Antibody Fv variants against acyl carrier protein

The target, acyl carrier protein: MNRAQARAAVHLLIRHWLDEPVDFDDQNGLSELGLDRDDIEALLWRLEDRFDLGVLPREEQRALGQLERVDDLVQWLLEKARQNQD

The starting antibody Fv: VH: EVQLVQSGAEVKKPGSSVKVSCKASGGNFRFTAISWVRQAPGQGLEWMGGIDLLEGTINYAQKFQGRVTITADESTSTAYMELSSLRSEDTAVYYCARSDPKSPNLMASWGQGTLVTVSS VL: NFMLTQPHSVSESPGKTVTISCTRSSGKINPNNVYWYQQRPGSAPTTVIYRGINRPSGVPDRFSGSIDSSSNSASLTISGLKTEDEADYYCQSLDSSLDEGVFGGGTKLTVL

The predicted pose of the binder on its target:
């Protein structure tokens, strides 16, 4: 998985999640888009399922505490996808 | 409490089609994914396909590709599974099962099942 | 694609503990993508474990899920067995390459 693929997956999922169309980019804050902790957790679960990521519960909870921007989620997905291939 | 209520039992002739409904109550249907699972008499569970209402995606098991159609109506919170070109080996109980990404507890919901009997 | 292999049957006495295995035939088992269902005779299945280790509300804490990466398997453990636990148990995992749910063959639990 390259960055463009990871970015596309994250952006599409967030756009589906939001009730109304909202223009955003990688620098937007997740909370600025109205995504609370439960929303972000659900986004992680969907990405983990879609890309068959073996993320442990402890790793997931740590990520929830560190994810602030859209780009953070893109980088997290990219990192976990690369780790899963090893 | 999340509940899934399915349509009643049906008796069908070979070569015909059946459409089973699955009405959801509780939770937000927009965020729901619905799977369809069948169980032939004395057999195990077999996944047929599913619809993810959030992303608008539909996936079918390879075995049923071309014979199964899964749809949903958000205004009635109801999912549908239609199986065409029925054969006697399609005799089974058909279940829907629901998950809700915003509420982990709702991932545990199963419908009561719909018996479809295919006989000549 | 892959298969999930379960023992055909297991039995144990009330009050004891039983473990039901679910082994993935190829590719790495994903701990976040394992589900366990209980089906009592004549009834619809109910989910007892989701995402490897989590219990839905209302499922007793004597039901637990675990993952063993070294044997490429998941397990359902039921402690303090009760006669009401006598049922068929199925594991499920998603095949992400095909976007298909894969079920194990099922395990009949007898409580003697």
């Amino acid at each position: 998985m390259n960055r463009a693929q990871a970015r596309a997956a994250v952006h599409l999922l967030i756009r589906h999640w939001l009730d109304e169309p909202v223009d955003f980019d990688d620098q937007n804050g997740l909370s600025e888009l109205g995504l609370d902790r439960d929303d972000i957790e659900a986004l992680l679960w969907r990405l983990e399922d879609r890309f068959d990521l073996g993320v442990l519960p402890r790793e997931e909870q740590r990520a929830l505490g560190q994810l602030e921007r859209v780009d953070d989620l893109v980088q997290w997905l990219l990192e976990k996808a690369r780790q899963n291939q090893d | 409490e999340v509940q899934l209520v399915q349509s009643g039992a049906e008796v069908k002739k070979p070569g015909s089609s059946v459409k089973v409904s699955c009405k959801a109550s509780g939770g937000n249907f927009r965020f729901t994914a619905i799977s369809w699972v069948r169980q032939a008499p004395g057999q195990g569970l077999e996944w047929m396909g599913g619809i993810d209402l959030l992303e608008g995606t539909i996936n079918y098991a390879q075995k049923f590709q071309g014979r199964v159609t899964i749809t949903a109506d958000e205004s009635t919170s109801t999912a549908y599974m239609e199986l065409s070109s029925l054969r006697s080996e399609d005799t089974a109980v058909y279940y829907c099962a629901r998950s809700d990404p915003k509420s982990p507890n709702l991932m545990a919901s199963w419908g009561q099942g719909t018996l479809v009997t295919v006989s000549s | 694609n892959f298969m999930l292999t379960q023992p055909h049957s297991v039995s144990e006495s009330p009050g004891k503990t039983v473990t039901i295995s679910c082994t993935r035939s190829s590719g790495k088992i994903n701990p976040n993508n394992v589900y366990w269902y209980q089906q009592r005779p004549g009834s619809a299945p109910t989910t007892v474990i989701y995402r490897g280790i989590n219990r839905p509300s209302g499922v007793p804490d004597r039901f637990s899920g675990s993952i063993d990466s070294s044997s490429n398997s998941a397990s359902l453990t039921i402690s303090g067995l009760k006669t009401e636990d006598e049922a068929d148990y199925y594991c499920q995992s998603l095949d992400s390459s095909l976007d298909e749910g894969v079920f194990g063959g099922g395990t009949k639990l007898t409580v003697l």

The site is largely helical, spanning target residues from Leu13 to Asp19 and from Asp38 to Glu60. It is rich in acidic side chains, set around target Trp17, Trp45 and Arg46. Binder residues are marked VH (heavy chain) or VL (light chain) and are numbered sequentially along each chain. All structures and binding outcomes here are computed predictions, with nothing measured in an experiment. Each variant is built on and compared with the current lead, the best design so far.

1. What happens to binding with leucine in place of VL Asn33, a CDR-L1 residue that only grazes target Asp49 and Asp52? Predicted binding is greatly impaired, and the change is dropped. The variant has no reliable bound arrangement to inspect, but a hydrophobic side chain probably suits these acidic neighbours less well than a polar amide.

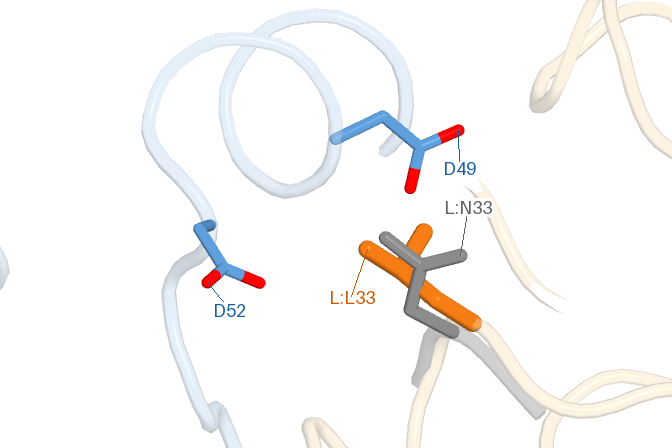
Leucine (orange) in place of VL Asn33 (gray), with target Asp49 and Asp52 (blue). These views use one predicted model apiece and draw its polar contacts as dashes; the text counts only contacts that most of the models share.

2. VH Arg30, in CDR-H1, hydrogen-bonds to the backbone of target His16, Trp17 and Leu18, and lies against target Asp19 in a salt bridge. VL Asn30, in CDR-L1, hydrogen-bonds to target Asp52 and the backbone of target Leu53. Does the Fv bind better with lysine in place of VH Arg30 and aspartate in place of VL Asn30? No, it is predicted to bind far worse, and the lead stands. The new contacts are uncertain, and this pair alone cannot show which change is responsible.

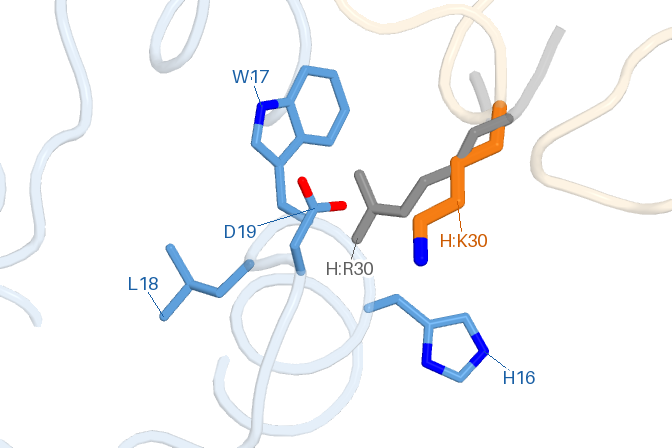
Lysine in place of VH Arg30, with target His16, Trp17, Leu18 and Asp19.

3. Might lysine in place of VH Arg30 alone, at that same contact with target His16 through Asp19, make a weaker binder? Not weaker, just about equivalent in the prediction, so arginine stays. Lysine keeps the salt bridge to target Asp19 and the bond to the target His16 backbone, which apparently suffices. This casts suspicion on the previous variant's VL aspartate, which could repel target Asp52.

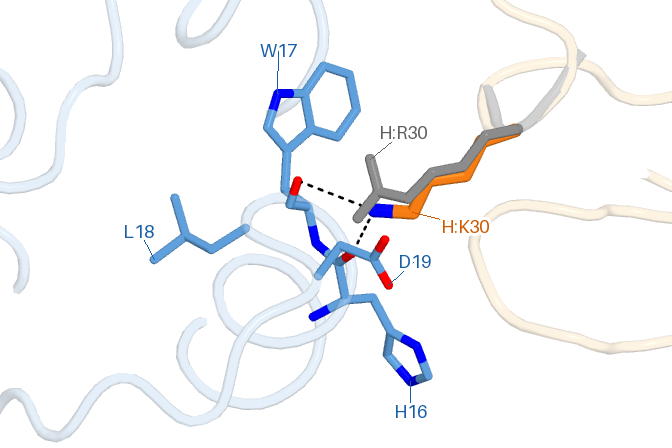
Lysine in place of VH Arg30, beside target His16 through Asp19.

4. VH Asp52, in CDR-H2, forms a salt bridge with target Arg46. Is it true that serine in place of VH Asp52 strengthens binding? False; predicted binding gets much weaker, and aspartate is retained. No dependable complex emerges, plausibly because a short, neutral serine cannot balance the arginine's charge.

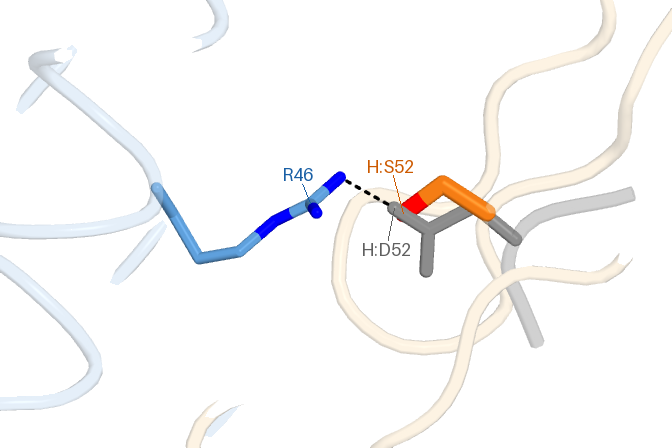
Serine in place of VH Asp52, with target Arg46.

5. How does binding respond to tyrosine in place of VH Asp52, the same partner of target Arg46? Modelled binding is impaired, and the lead is unchanged. Tyrosine rests against the arginine without a salt bridge, while VH Leu54 loses contact with target Arg46 and VH Glu55 loses its bridge to target Arg50. Together with the serine result, this suggests that the negative charge matters.

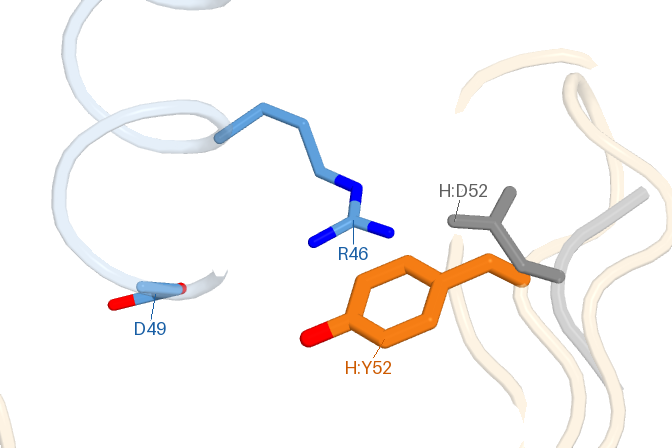
Tyrosine in place of VH Asp52, with target Arg46 and Asp49.

6. VH Arg30 holds target His16 through Asp19, and VL Asn30 holds target Asp52 and Leu53. Is binding better with tyrosine in place of VH Arg30 and threonine in place of VL Asn30? No, it is computed to be far worse, and neither change is kept. The Fv cannot be placed with confidence. The cause could be the lost positive charge, the lost amide or both.

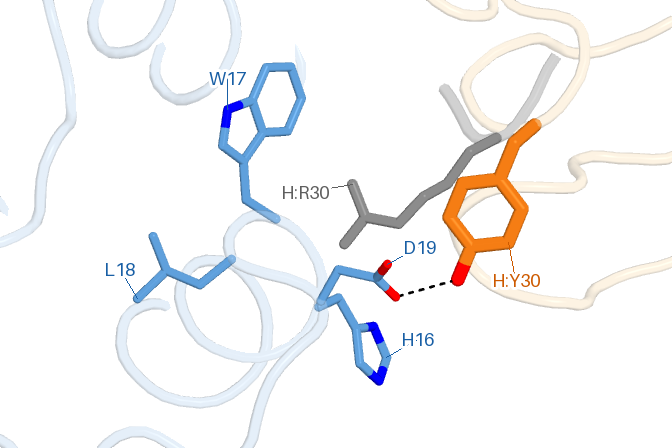
Tyrosine in place of VH Arg30, with target His16 through Asp19.

7. Would tryptophan in place of VH Lys102, a CDR-H3 residue lying against target Trp17, weaken the binder? Yes, it is predicted to be much weaker, so lysine stays. With no trustworthy model of the contacts, one can only infer that a rigid, neutral ring is a poor substitute for a flexible, positive side chain on this acidic surface.

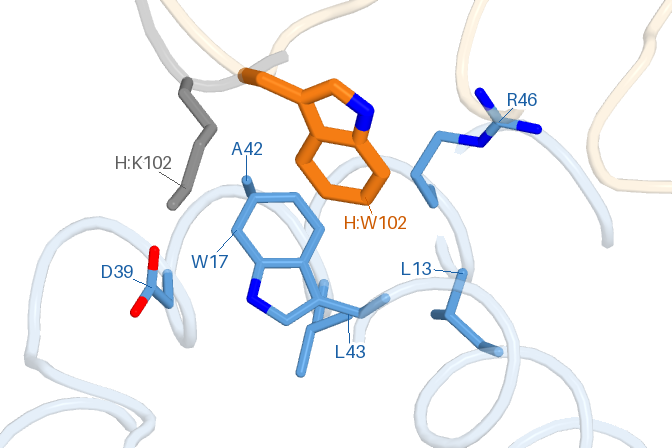
Tryptophan in place of VH Lys102, with target residues including Trp17, Asp39, Ala42 and Arg46.

8. VH Ala33, in CDR-H1, makes no lasting contact with the target. True or false: threonine in place of VH Ala33 strengthens binding? True, predicted binding improves, and this variant becomes the current lead. Threonine makes no lasting contact either, but the backbone of VH Phe31 gains a hydrogen bond to target Arg46, while VH Arg30 loses its bond to the target Leu18 backbone. The benefit seems indirect, perhaps through a shift in the loop.

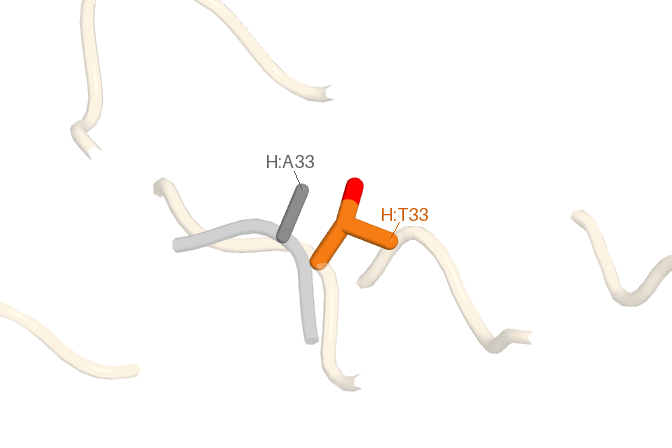
Threonine in place of VH Ala33, with no target residue near enough to draw.

9. VH Asp52 pairs with target Arg46, and VL Asn30 hydrogen-bonds to target Asp52 and the backbone there and at Leu53. What is the effect of glutamate in place of VH Asp52 with aspartate in place of VL Asn30? Computed binding is severely impaired, and both changes are discarded. No clear binding geometry appears. Repulsion from target Asp52 is again plausible, though the longer glutamate may also fit poorly.

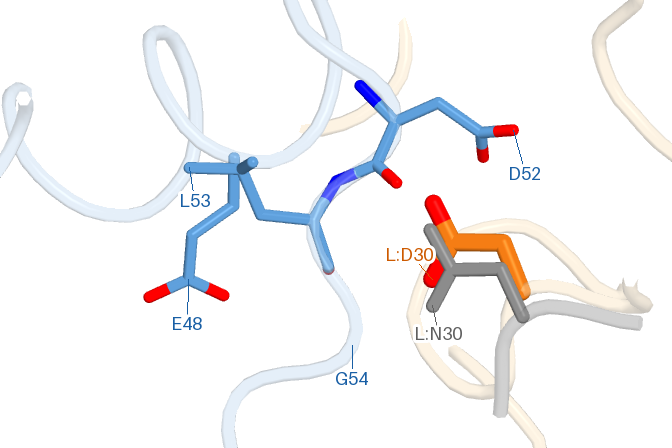
Aspartate in place of VL Asn30, overlaid on the earlier design's pose, with target Glu48, Asp52, Leu53 and Gly54.

10. In the current lead, VH Lys102 forms a salt bridge with target Glu41 and touches target Ala42 and Trp45. Does the Fv bind better with valine in place of VH Lys102? No, far worse by prediction, and the lead holds. The variant's contacts are unresolved. Since small and large hydrophobic residues both fare badly, lysine's charge and flexible reach probably count.

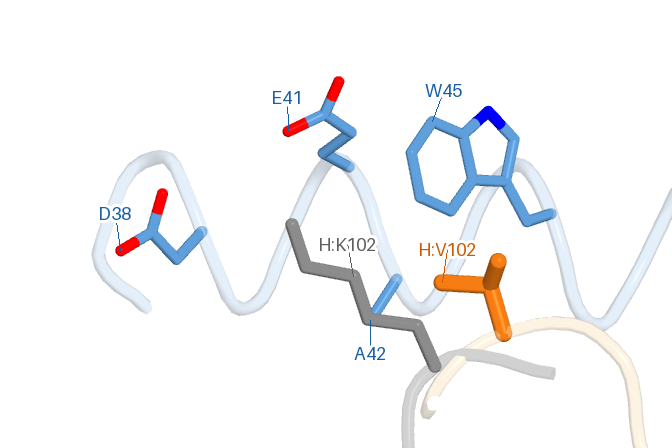
Valine in place of VH Lys102, with target Asp38, Glu41, Ala42 and Trp45.

11. VH Phe31, in CDR-H1, leans on target Trp17 and bonds through its backbone to target Arg46. Might lysine in place of VH Phe31 make a weaker binder? Not weaker; it is predicted to be stronger, in fact, and takes over as the current lead. Lysine preserves both contacts and adds a hydrogen bond to the target Trp17 backbone and a salt bridge with target Asp19. Elsewhere, VH Lys102 gains a bridge to target Asp38, though VH Leu54 and Glu55 lose some contact with target His16. Lysine likely suits the spot because its hydrocarbon stem can pack while its charged tip reaches polar partners.

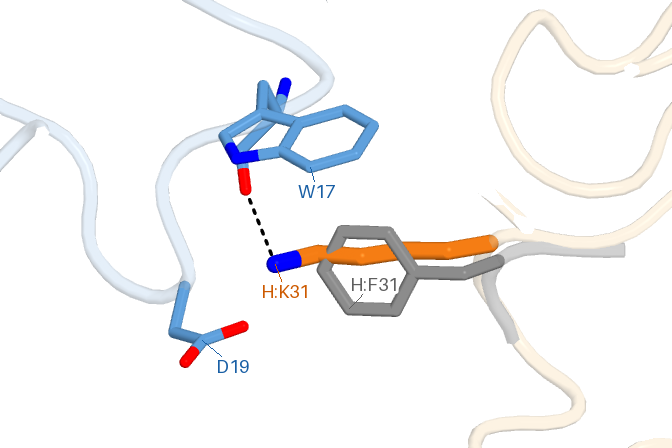
Lysine in place of VH Phe31, with target Trp17 and Asp19.

12. In CDR-H3, VH Asn105 hydrogen-bonds to target Asp49, while VH Leu106 has no consistent target contact. How does binding fare with histidine in place of VH Asn105 and glycine in place of VH Leu106? Predicted binding is essentially unchanged, and the pair is not adopted. Histidine only brushes target Asp49, and glycine finds no partner. The hydrogen bond seems dispensable, unless the changes offset each other.

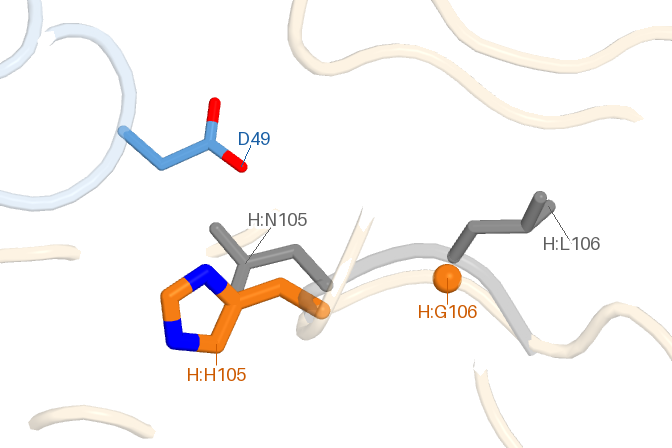
Histidine and glycine in place of VH Asn105 and Leu106, with target Asp49.

13. VH Leu54, in CDR-H2, nestles against target His16, Trp17 and Arg46, and VH Lys102 bridges to target Asp38 and Glu41. Is binding better with tyrosine in place of VH Leu54 and aspartate in place of VH Lys102? No, it is expected to be far worse, and the lead remains. No convincing complex is modelled. Aspartate would face the target's acids and tyrosine may crowd its neighbours, but their effects cannot be separated.

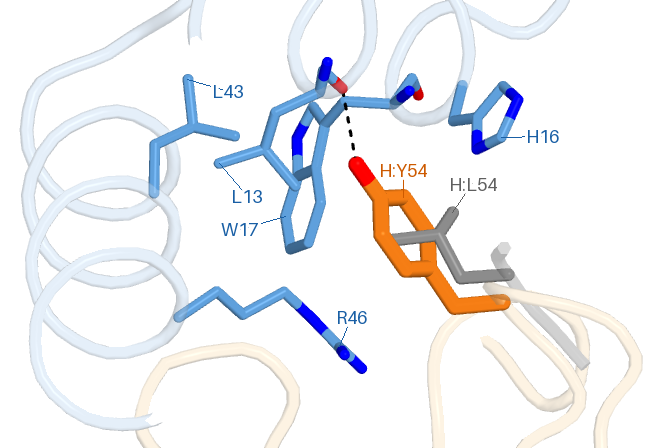
Tyrosine in place of VH Leu54, with target Leu13, His16, Trp17, Leu43 and Arg46.

14. VH Glu55, in CDR-H2, now hydrogen-bonds to target His16, while VL Gly101, in CDR-L3, has no regular target partner. Would isoleucine in place of VH Glu55 with leucine in place of VL Gly101 weaken the binder? On the contrary, modelled binding is stronger, and both changes enter the current lead. Isoleucine packs against target His16, and the VH Leu54 backbone regains a hydrogen bond to that residue, although VH Ser103 and VL Asn30 each lose a contact. The new VL leucine does not steadily engage the target. Better packing or an indirect effect on CDR-L3 could be responsible, so neither change can take sole credit.

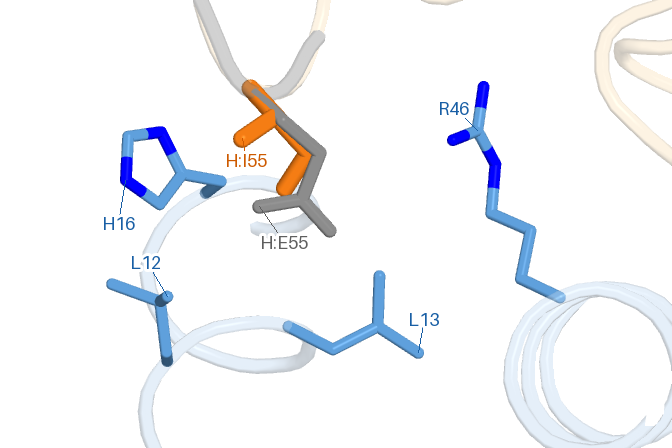
Isoleucine in place of VH Glu55, with target Leu12, Leu13, His16 and Arg46.

15. VH Leu54 still sits against target His16, Trp17 and Arg46. Is it true that phenylalanine in place of VH Leu54 strengthens binding? False; predicted binding gets much weaker, and leucine stays. Phenylalanine touches the same residues, but VH Arg30 loses its bonds to the backbone of target His16 and Trp17, and VH Lys31 no longer packs against target Trp17. The larger ring may displace CDR-H1, a cost that new VL contacts with target Asp52 apparently cannot repay.

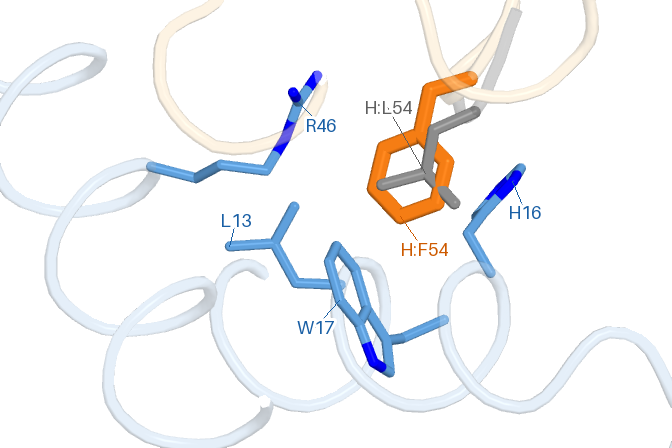
Phenylalanine in place of VH Leu54, with target Leu13, His16, Trp17 and Arg46.

The best design overall is variant 14, which carries VH Lys31, Thr33 and Ile55 with VL Leu101 and is predicted to bind far better than the start, through a confidently modelled interface.

Its sequence: VH: EVQLVQSGAEVKKPGSSVKVSCKASGGNFRKTTISWVRQAPGQGLEWMGGIDLLIGTINYAQKFQGRVTITADESTSTAYMELSSLRSEDTAVYYCARSDPKSPNLMASWGQGTLVTVSS VL: NFMLTQPHSVSESPGKTVTISCTRSSGKINPNNVYWYQQRPGSAPTTVIYRGINRPSGVPDRFSGSIDSSSNSASLTISGLKTEDEADYYCQSLDSSLDELVFGGGTKLTVL

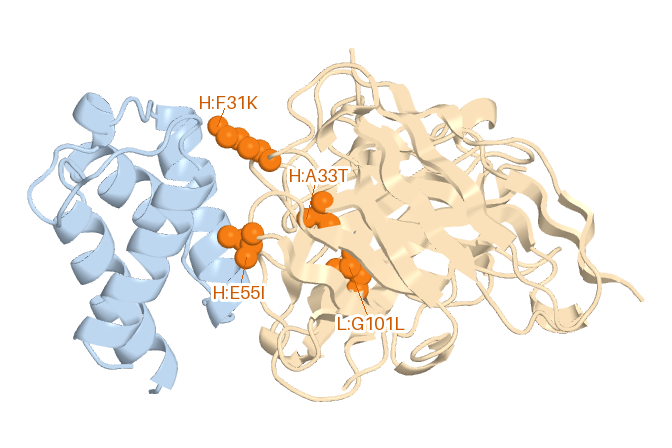
The whole final complex, with the target pale blue, the binder pale orange and side chains that differ from the start as orange spheres.

Against this target, the predictions favor matched charges. They call for long, positive side chains at VH 30 and 31 facing target Asp19, lysine at VH 102 facing target Asp38 and Glu41, and aspartate at VH 52 opposite target Arg46. Near target His16 they favor leucine at VH 54, and isoleucine at VH 55 when accompanied by VL Leu101. Threonine at VH 33 appears to help indirectly. Neutral amides suit VL 30 and 33, beside target Asp52. VL Tyr50 and Arg51 cover target Trp45, with the arginine also pairing with target Glu48, Asp49 and Glu60, though no variant tests either position. The predictions argue against aromatic rings at VH 54, loss of charge at VH 52 or 102, leucine at VL 33 and, probably, an acid at VL 30.